The surface this binder covers is a mostly helical patch on an ArsR family transcriptional regulator from Planctomycetia. Alanines, a leucine and a valine lie beside phenylalanines from nearby loops, with charged residues around them. The binder, a 67-residue miniprotein, meets the patch with its second and third helices and the loop between them.

Target sequence: MSADPEPAPPPQARIYEQLAGVGHALSNAHRLKMLNLLAHGEKTVGELAEATGQTTAAASANVRLLRNANLVTARKQGRTVHCRLTDEKVGELWLRLRDLGEVVLPEVRETMREEFDDAASISERELFEQIEGGGVTLLDLRPEEEYAAGHLPAARSVPFEVLGQSEPDLPRSGPLYVYCRGPFCARAVAGNRLLQKATRASQRLRFSVPEWRAAGLPVE

Starting binder sequence: SREDAIVAKRIAEIREEGLTEERDIIYFAHKAFLKANGPDDDDEALFGFVRVLERVLEYFEAERAAQ

Folding the sequences together gives this model.
């Protein structure tokens, strides 16, 4: 009869269509970098634009795509909009995607070997045991706001921008570790080199707060 | 090259300031980088900073050895 409604898509098809929307949101390098940045704390669109080298307009459009996929939420604070990950699982998804890329993408492995091979081999759990034992110096090179949002136990806040001006009293011996925003952080590479030249042997971690949290370790 | 020009400029500025201690030279180069680039996550600039710093330090090391 002409009055019969068209059949609705099967429930499974509707579910897969929704899940595909998440995949589409992830299919862009700038948006992946934004997820990494937001795993370290809330940021404004302006801060995301600056940290990703985008115009404010381009960053806003990319944030909207992440919001439409429910990967990012936002709140107003006065005249500014602050973005955050919708759930810790979004950060975990990013970490898993990154790990998959290292397994299956030869160019990712080669770039890691060429540009980021200076990292310490210590695991999160091994570092935690050293922190509990004492005698470890740990520097967080991230912006102060990210440190305040959560940091590794006993870490000192020494943002890259003030690294040379504020470190006259580092312990002369014992392990010295630095971290920033994970294994691809050029800021941590540069900061580690500066310390190695100016102060003493230091080692860059392959991980930061998201990996630490995913390992089930306490964040301060 | 552009990197060559930056290295030459840093060396000249360090001489102008009278800096001789390696730590002071490193901190000067760090401040000069931040002034030129600001506090952003430009990976190419950060890797460039490392290369420039190493070349500047090599220059002054060679100069000291020649004296």
């Amino acid at each position: 009869m002409s009055a019969d409604p068209e059949p609705a898509p099967p429930p499974q098809a509707r579910i897969y269509e929704q899940l595909a929307g998440v995949g589409h949101a992830l299919s862009n390098a700038h948006r992946l970098k934004m997820l990494n940045l937001l795993a370290h704390g809330e940021k404004t669109v302006g801060e995301l634009a600056e940290a990703t080298g985008q115009t404010t307009a381009a960053a806003s459009a990319n944030v909207r795509l992440l919001r439409n996929a429910n990967l990012v939420t936002a709140r107003k604070q006065g005249r500014t909009v602050h973005c955050r990950l919708t759930d810790e699982k979004v950060g975990e998804l990013w970490l898993r995607l990154r790990d998959l890329g290292e397994v299956v993408l030869p160019e990712v492995r080669e770039t890691m070997r060429e540009e980021f091979d200076d990292a310490a081999s210590i695991s999160e759990r091994e570092l935690f045991e050293q922190i509990e034992g004492g005698g470890v110096t740990l520097l967080d090179l991230r912006p102060e706001e990210e440190y305040a949002a959560g940091h590794l136990p006993a870490a000192r806040s020494v943002p890259f921008e003030v690294l040379g001006q504020s470190e006259p009293d580092l312990p002369r011996s014992g392990p010295l570790y630095v971290y920033c925003r994970g294994p691809f952080c050029a800021r941590a590479v540069a900061g580690n080199r500066l310390l190695q030249k100016a102060t003493r042997a230091s080692q860059r971690l392959r991980f930061s707060v998201p990996e630490w949290r995913a390992a089930g370790l306490p964040v301060e | 090259s552009r990197e060559d020009a930056i290295v030459a400029k840093r060396i000249a500025e360090i001489r102008e300031e009278g800096l001789t201690e390696e730590r002071d030279i490193i901190y000067f180069a760090h401040k000069a980088f931040l002034k030129a680039n600001g506090p952003d996550d430009d990976d190419e600039a950060l890797f460039g900073f490392v290369r420039v710093l190493e070349r500047v330090l090599e220059y002054f090391e060679a100069e000291r050895a020649a004296q």

All structures and effects on binding described here come from computation, with none measured in the laboratory. Each design is compared with the baseline, the best binder up to that point. Substitutions are always in the binder, and residues numbered above 67 belong to the target. Lower numbers are the binder's unless marked otherwise.

Design 1. Weaker or stronger in the model: the binder with H30A?

Result: Predicted to be much weaker. On helix 2, H30 rests against target F160, E161 and L194 and hydrogen-bonds to the backbone of F160. With alanine, the binder cannot be placed reliably on the target, probably because a methyl group leaves the ring's space unfilled. The starting binder remains the baseline.

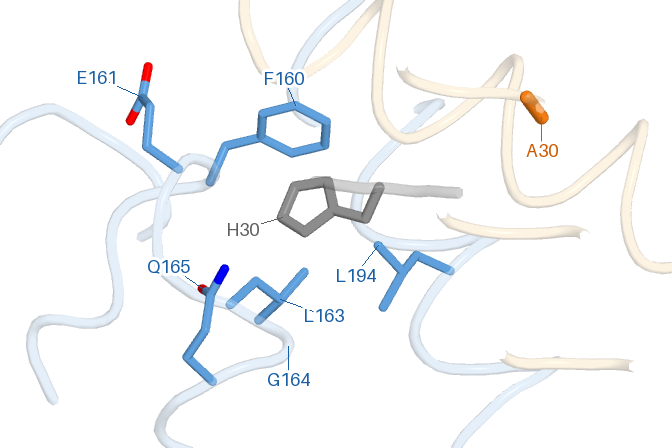
H30A is overlaid on the earlier pose near target F160, E161 and L194, with the old side chain gray, the new one orange and target residues blue. The close-ups each come from a single predicted structure, whose polar contacts are dashed; some don't hold up in repeat predictions, and the text doesn't count them.

Design 2. How is the predicted favourability of binding affected by D43M with V50D?

Result: It goes down. On helix 3, M43 keeps the contact with target A186 and adds F116, while D50 trades valine's packing on A190 for a salt bridge with R193. Other contacts appear, but F33 and F49 both lose target F160. A charge beside a nonpolar surface may be costly, though either substitution could be responsible. Neither is kept.

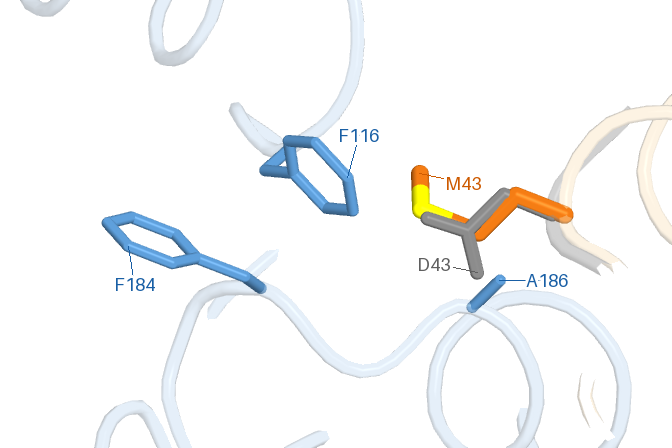
D43M is shown with target F116, F184 and A186.

Design 3. Is F33V with L34F harmful or helpful?

Result: Very harmful, the prediction suggests. Both original helix 2 residues lie against target F160, and L34 also meets E161. Shrinking one while enlarging the other leaves no dependable bound arrangement, which suggests that shape matters here as well as hydrophobicity. The baseline stands.

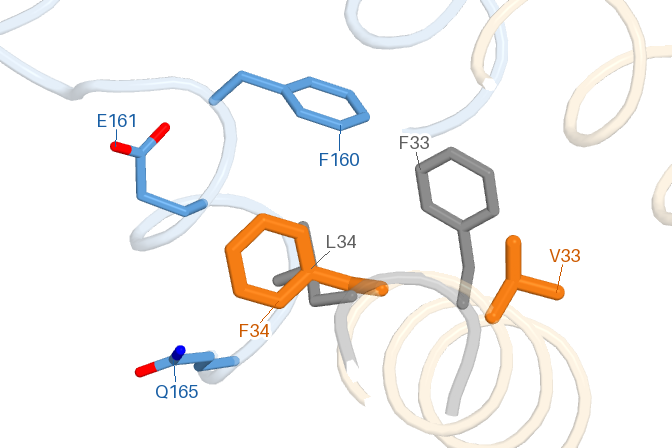
F33V and L34F appear beside target F160, E161 and Q165.

Design 4. Is the binder with K31Q and F47I expected to be weaker or stronger?

Result: Weaker, as modelled. Position 31 only grazes target Q165 with either side chain. On helix 3, F47 covers target F116, A186 and V189, whereas isoleucine misses F116. I26 also loses L194, and Y27 loses A198. Isoleucine's shorter reach is a plausible cause, but it is not tested alone. Both are dropped.

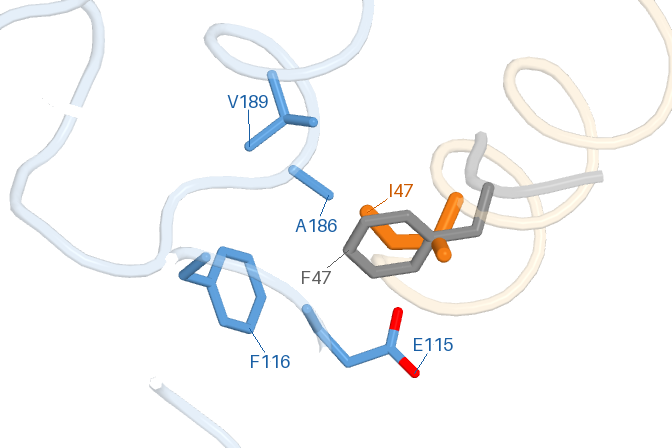
F47I is shown among target E115, F116, A186 and V189.

Design 5. What happens to the computed favourability of binding with P39K?

Result: It falls steeply. P39 sits in the connecting loop against target E161. Lysine might seem a good partner for that glutamate, yet no convincing complex emerges. Proline's rigidity may hold the loop in a shape that suits the target, and proline stays.

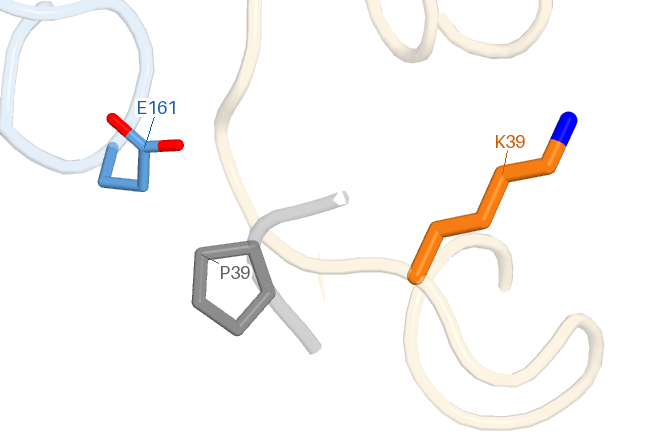
P39K is laid onto the earlier pose beside target E161.

Design 6. Does R23Y with L57Q harm or help?

Result: It harms predicted binding badly. In the baseline, R23 on helix 2 hydrogen-bonds to the backbone of target A198, and L57 on helix 3 leans on neighbouring K197. The variant has no trustworthy placement, so contacts cannot show which substitution does the damage. Neither carries forward.

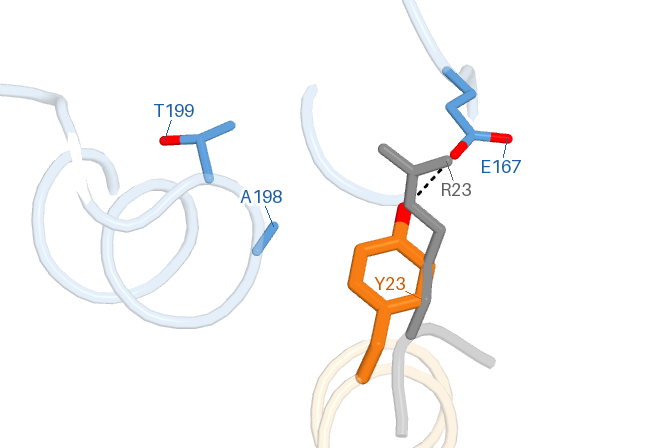
R23Y appears with target E167, A198 and T199.

Design 7. Weaker or stronger, by prediction: the binder with R23S and E54D?

Result: Computed to be weaker. Serine loses the hydrogen bond to target A198 and finds no lasting partner, while D54 on helix 3 preserves the salt bridge with R193. Lost reach at position 23 may be the cause, although the pairing leaves this open. The baseline is unchanged.

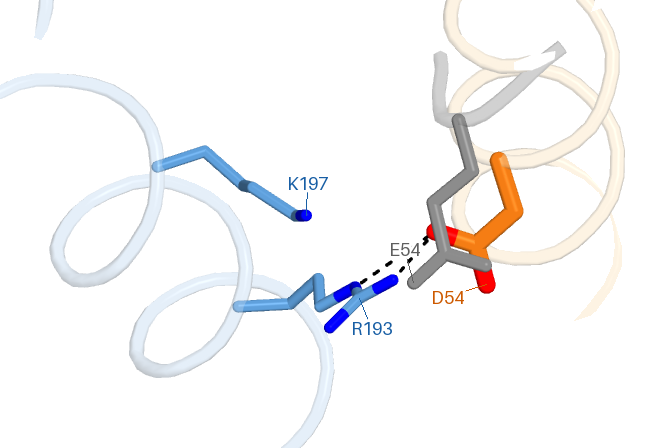
E54D is shown near target R193 and K197.

Design 8. How does I26A affect the modelled favourability of binding?

Result: It goes up greatly. I26 on helix 2 presses against target L194, K197 and A198. Alanine only brushes them, and neighbouring Y27 gains a contact with E167. The branched isoleucine may crowd this spot, so that a smaller residue lets the helix settle better. I26A enters the baseline.

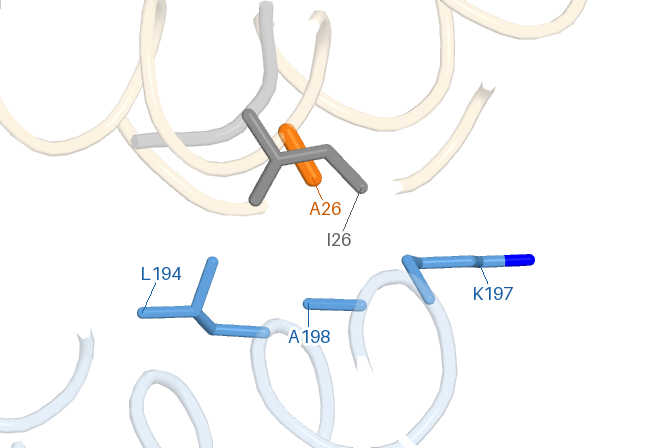
I26A faces target L194, K197 and A198.

Design 9. Is E58D harmful or helpful?

Result: Neither, according to the model. This helix 3 position has no persistent target contact with either side chain, so shortening it while keeping the charge presumably changes little. The baseline keeps E58.

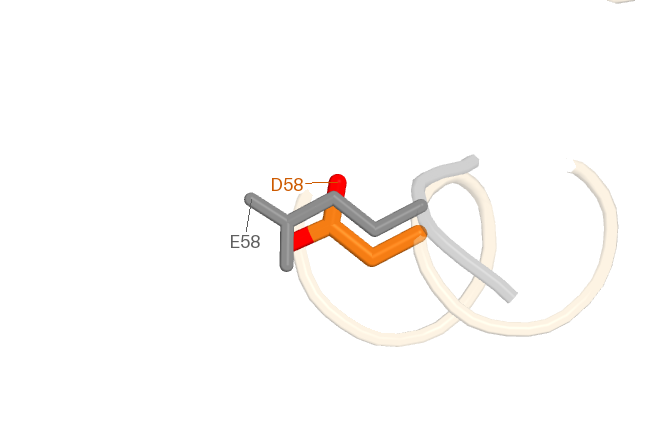
E58D is shown with no target residue close enough to draw.

Design 10. Do E22N and L57V make the modelled binder weaker or stronger?

Result: Stronger, by prediction. On helix 2, N22 skims target K197 as glutamate does, and now T199 too. Valine keeps leucine's contact with K197. Elsewhere, L53 gains packing on R193 and L194, although R23 comes near the like-charged R172. Smaller side chains may let helix 3 sit closer, but the credit belongs to the pair. Both join I26A in the baseline.

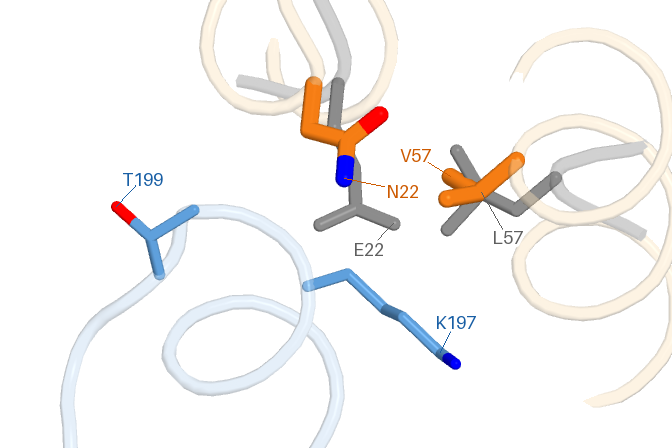
E22N and L57V appear with target K197 and T199.

Design 11. How is the predicted favourability of binding affected by F47Y?

Result: It is essentially unaffected. Tyrosine keeps phenylalanine's contacts with target F116 and A186 but loses V189. Either aromatic ring seems adequate for reaching F116, and the hydroxyl brings no evident benefit. F47 stays.

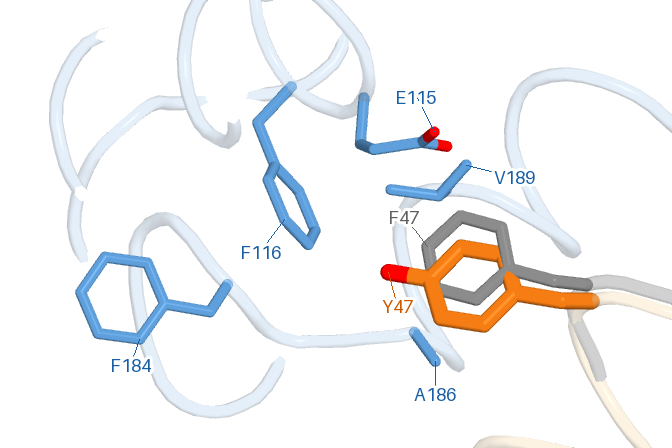
F47Y is shown among target F116, F184, A186 and V189.

Design 12. Harmful or helpful: S1N together with R23K?

Result: Neither, as far as the prediction shows. Position 1 makes no stable target contact before or after. K23 gives up the salt bridge that R23 now forms with target E167, but still lies against A198 and near R172. A long, positive side chain may be enough here. Neither substitution is adopted.

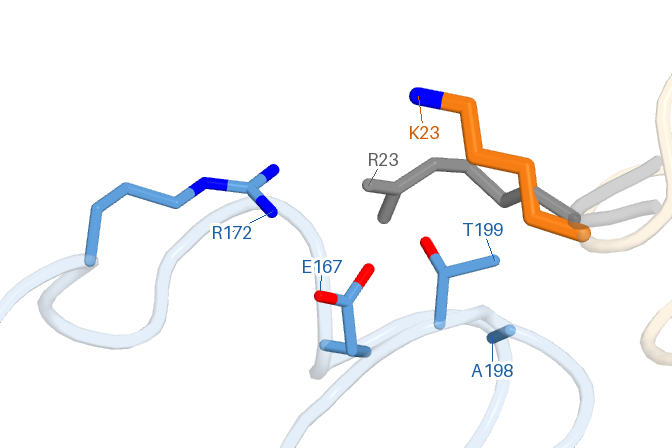
R23K appears near target E167, R172, A198 and T199.

Design 13. Weaker or stronger in the model: the binder with F33L?

Result: Predicted to be far weaker. F33 lies against target F160, whereas leucine has no sustained contact with the target. Salt bridges from R23 to E167 and from D43 to target K33 also disappear, and new contacts from H30 and E61 do not compensate. The ring may help seat the binder as a whole. F33 is retained.

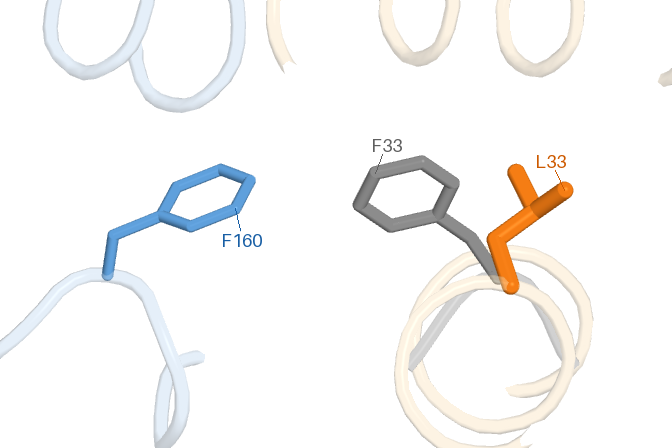
F33L is shown beside target F160.

Design 14. What does H30F do to the computed favourability of binding?

Result: It stays about level. Phenylalanine cannot make histidine's hydrogen bond to the F160 backbone, but it keeps the packing on F160 and L194 and adds E161 and L163. Set beside H30A, this suggests that filling the space with a ring matters more than the hydrogen bond. F33 loses its F160 contact here too, so that loss alone probably does not explain F33L. The baseline keeps H30.

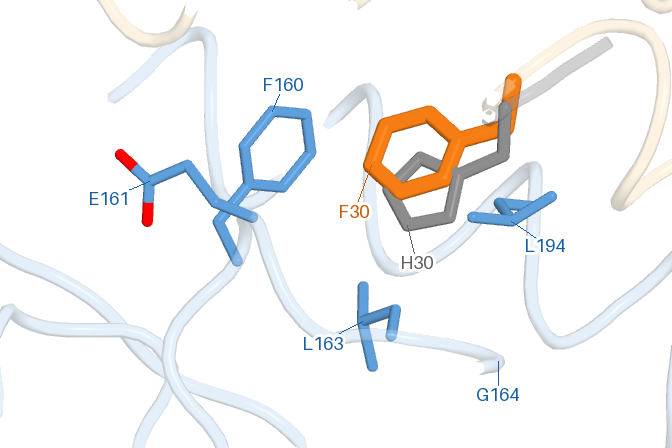
H30F sits among target F160, E161, L163, G164 and L194.

Design 15. Is Y27L with L46F harmful or helpful?

Result: Apparently neither, in the model. Leucine at 27 meets target G164 as tyrosine does. On helix 3, F46 keeps leucine's contacts with F160, A186 and R187 and adds A190. F49 gains L194 while L53 loses it, so the changes may roughly cancel. The baseline stands.

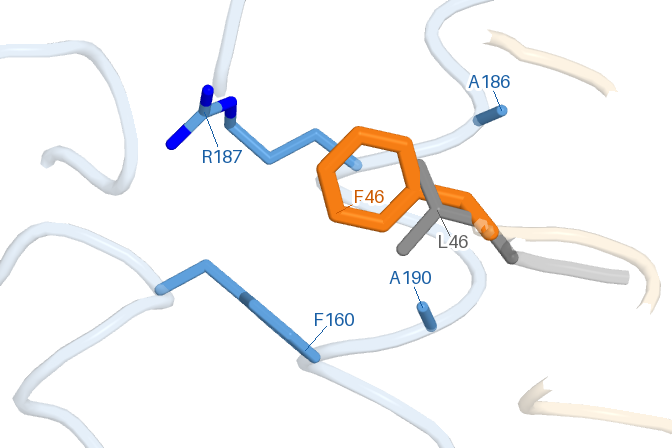
L46F is shown with target F160, A186, R187 and A190.

Design 16. Is the binder with L46I and F49Y expected to be weaker or stronger?

Result: Weaker, as computed. Isoleucine at 46 holds target A186 and R187 but loses F160, while Y49 keeps phenylalanine's contacts with F160 and A190. Among other shifts, F33 also leaves F160. Branching close to the backbone may suit position 46 poorly, though the added hydroxyl at 49 could also contribute. Both are set aside.

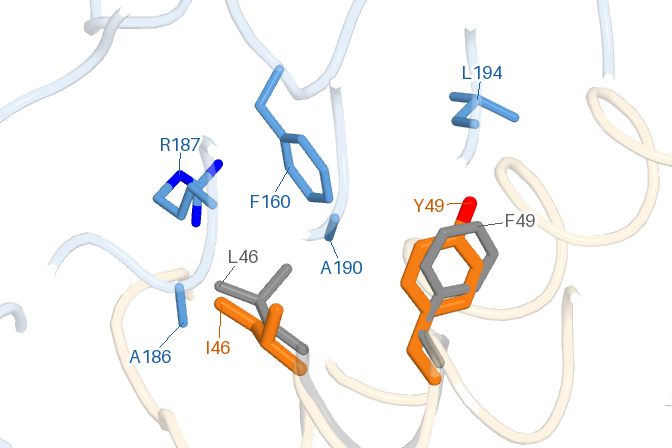
L46I and F49Y appear with target F160, A186, R187, A190 and L194.

Design 17. How do R23S and H30A affect the predicted favourability of binding?

Result: It drops sharply. The substitutions remove both the arginine that reaches target E167 and A198 and the ring that meets F160 and L194, and the binder's position becomes uncertain. This agrees with H30A alone, so the share due to R23S is unclear. Neither is kept.

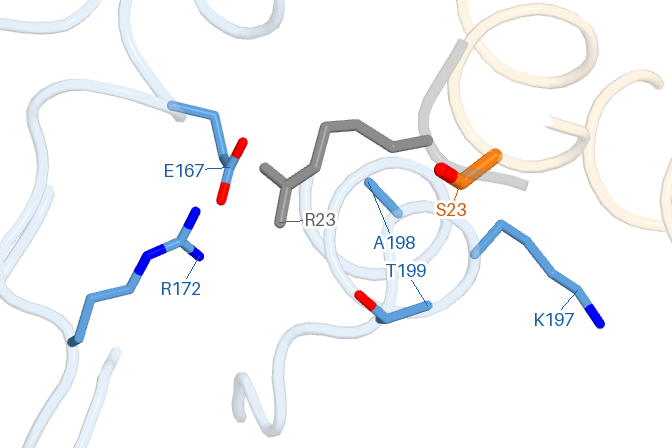
R23S is overlaid on the earlier pose near target E167, R172 and A198.

Design 18. Does D40T with E58D harm or help?

Result: It helps, the prediction suggests. In the loop, D40 lightly touches target E50, whereas T40 grazes E161 and R187. D58 forms a salt bridge with K197 that E58 lacks. A26 also gains packing on A198, D41 on target A51, and F49 on L194. Removing a negative charge near target E50 may ease repulsion. E58D alone makes little difference on an earlier baseline, which hints at a role for D40T without isolating it. Both are kept.

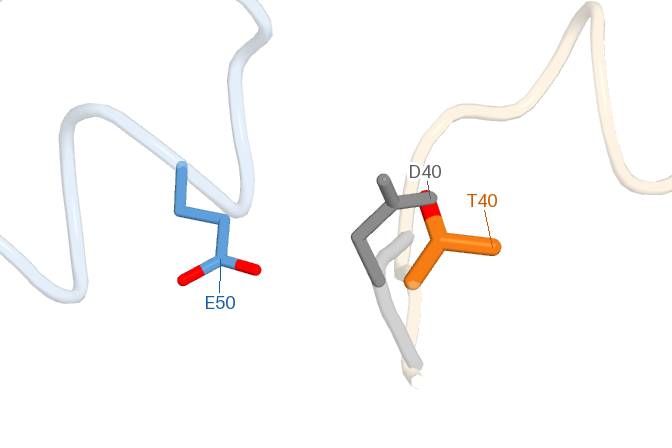
D40T is shown beside target E50.

The best binder overall is design 18, which carries E22N, I26A, D40T, L57V and E58D. Its predicted binding is far better than that of the starting binder, and its interface is modelled with confidence.

Final binder sequence: SREDAIVAKRIAEIREEGLTENRDIAYFAHKAFLKANGPTDDDEALFGFVRVLERVVDYFEAERAAQ

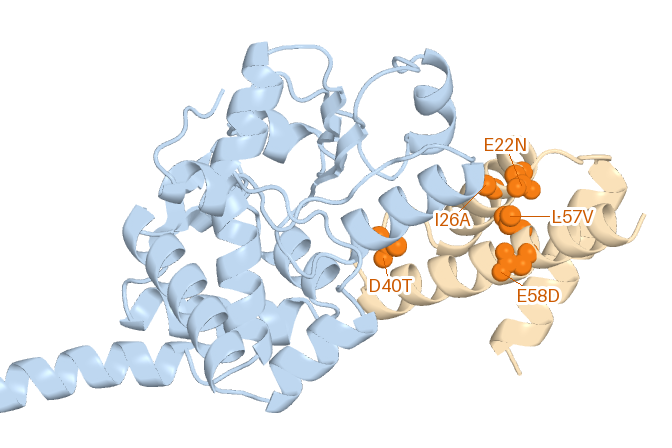
The whole final complex shows the target in pale blue and the binder in pale orange, with side chains that differ from the start as orange spheres.

The predictions favour a binder that surrounds target F160 with well-fitted side chains. That means a ring at binder position 30, either histidine or phenylalanine, together with phenylalanine at 33 and leucine at 46, supported by F49. Phenylalanine at 46 is tolerated alongside Y27L. An aromatic residue at 47 reaches target F116, while V50 and L53 continue the nonpolar face over A190 and L194.

Opposite target L194, K197 and A198, less bulk is favoured. Alanine at 26 gives the clearest predicted gain from a single substitution, and N22 with V57 adds to it. Around the edge, the preferred designs have a long, positive residue at 23, proline at 39 and threonine at 40, the last tested only with D58. Acidic residues at 41, 43, 54 and 58 pair with the target's arginines and lysines.

The predictions argue against alanine at 30, leucine at 33, lysine at 39 and isoleucine at 26. Paired substitutions also suggest caution with serine or tyrosine at 23, valine at 33, isoleucine at 46 or 47, and aspartate at 50. A new salt bridge is no guarantee of better predicted binding, especially when packing around target F160 is lost along the way.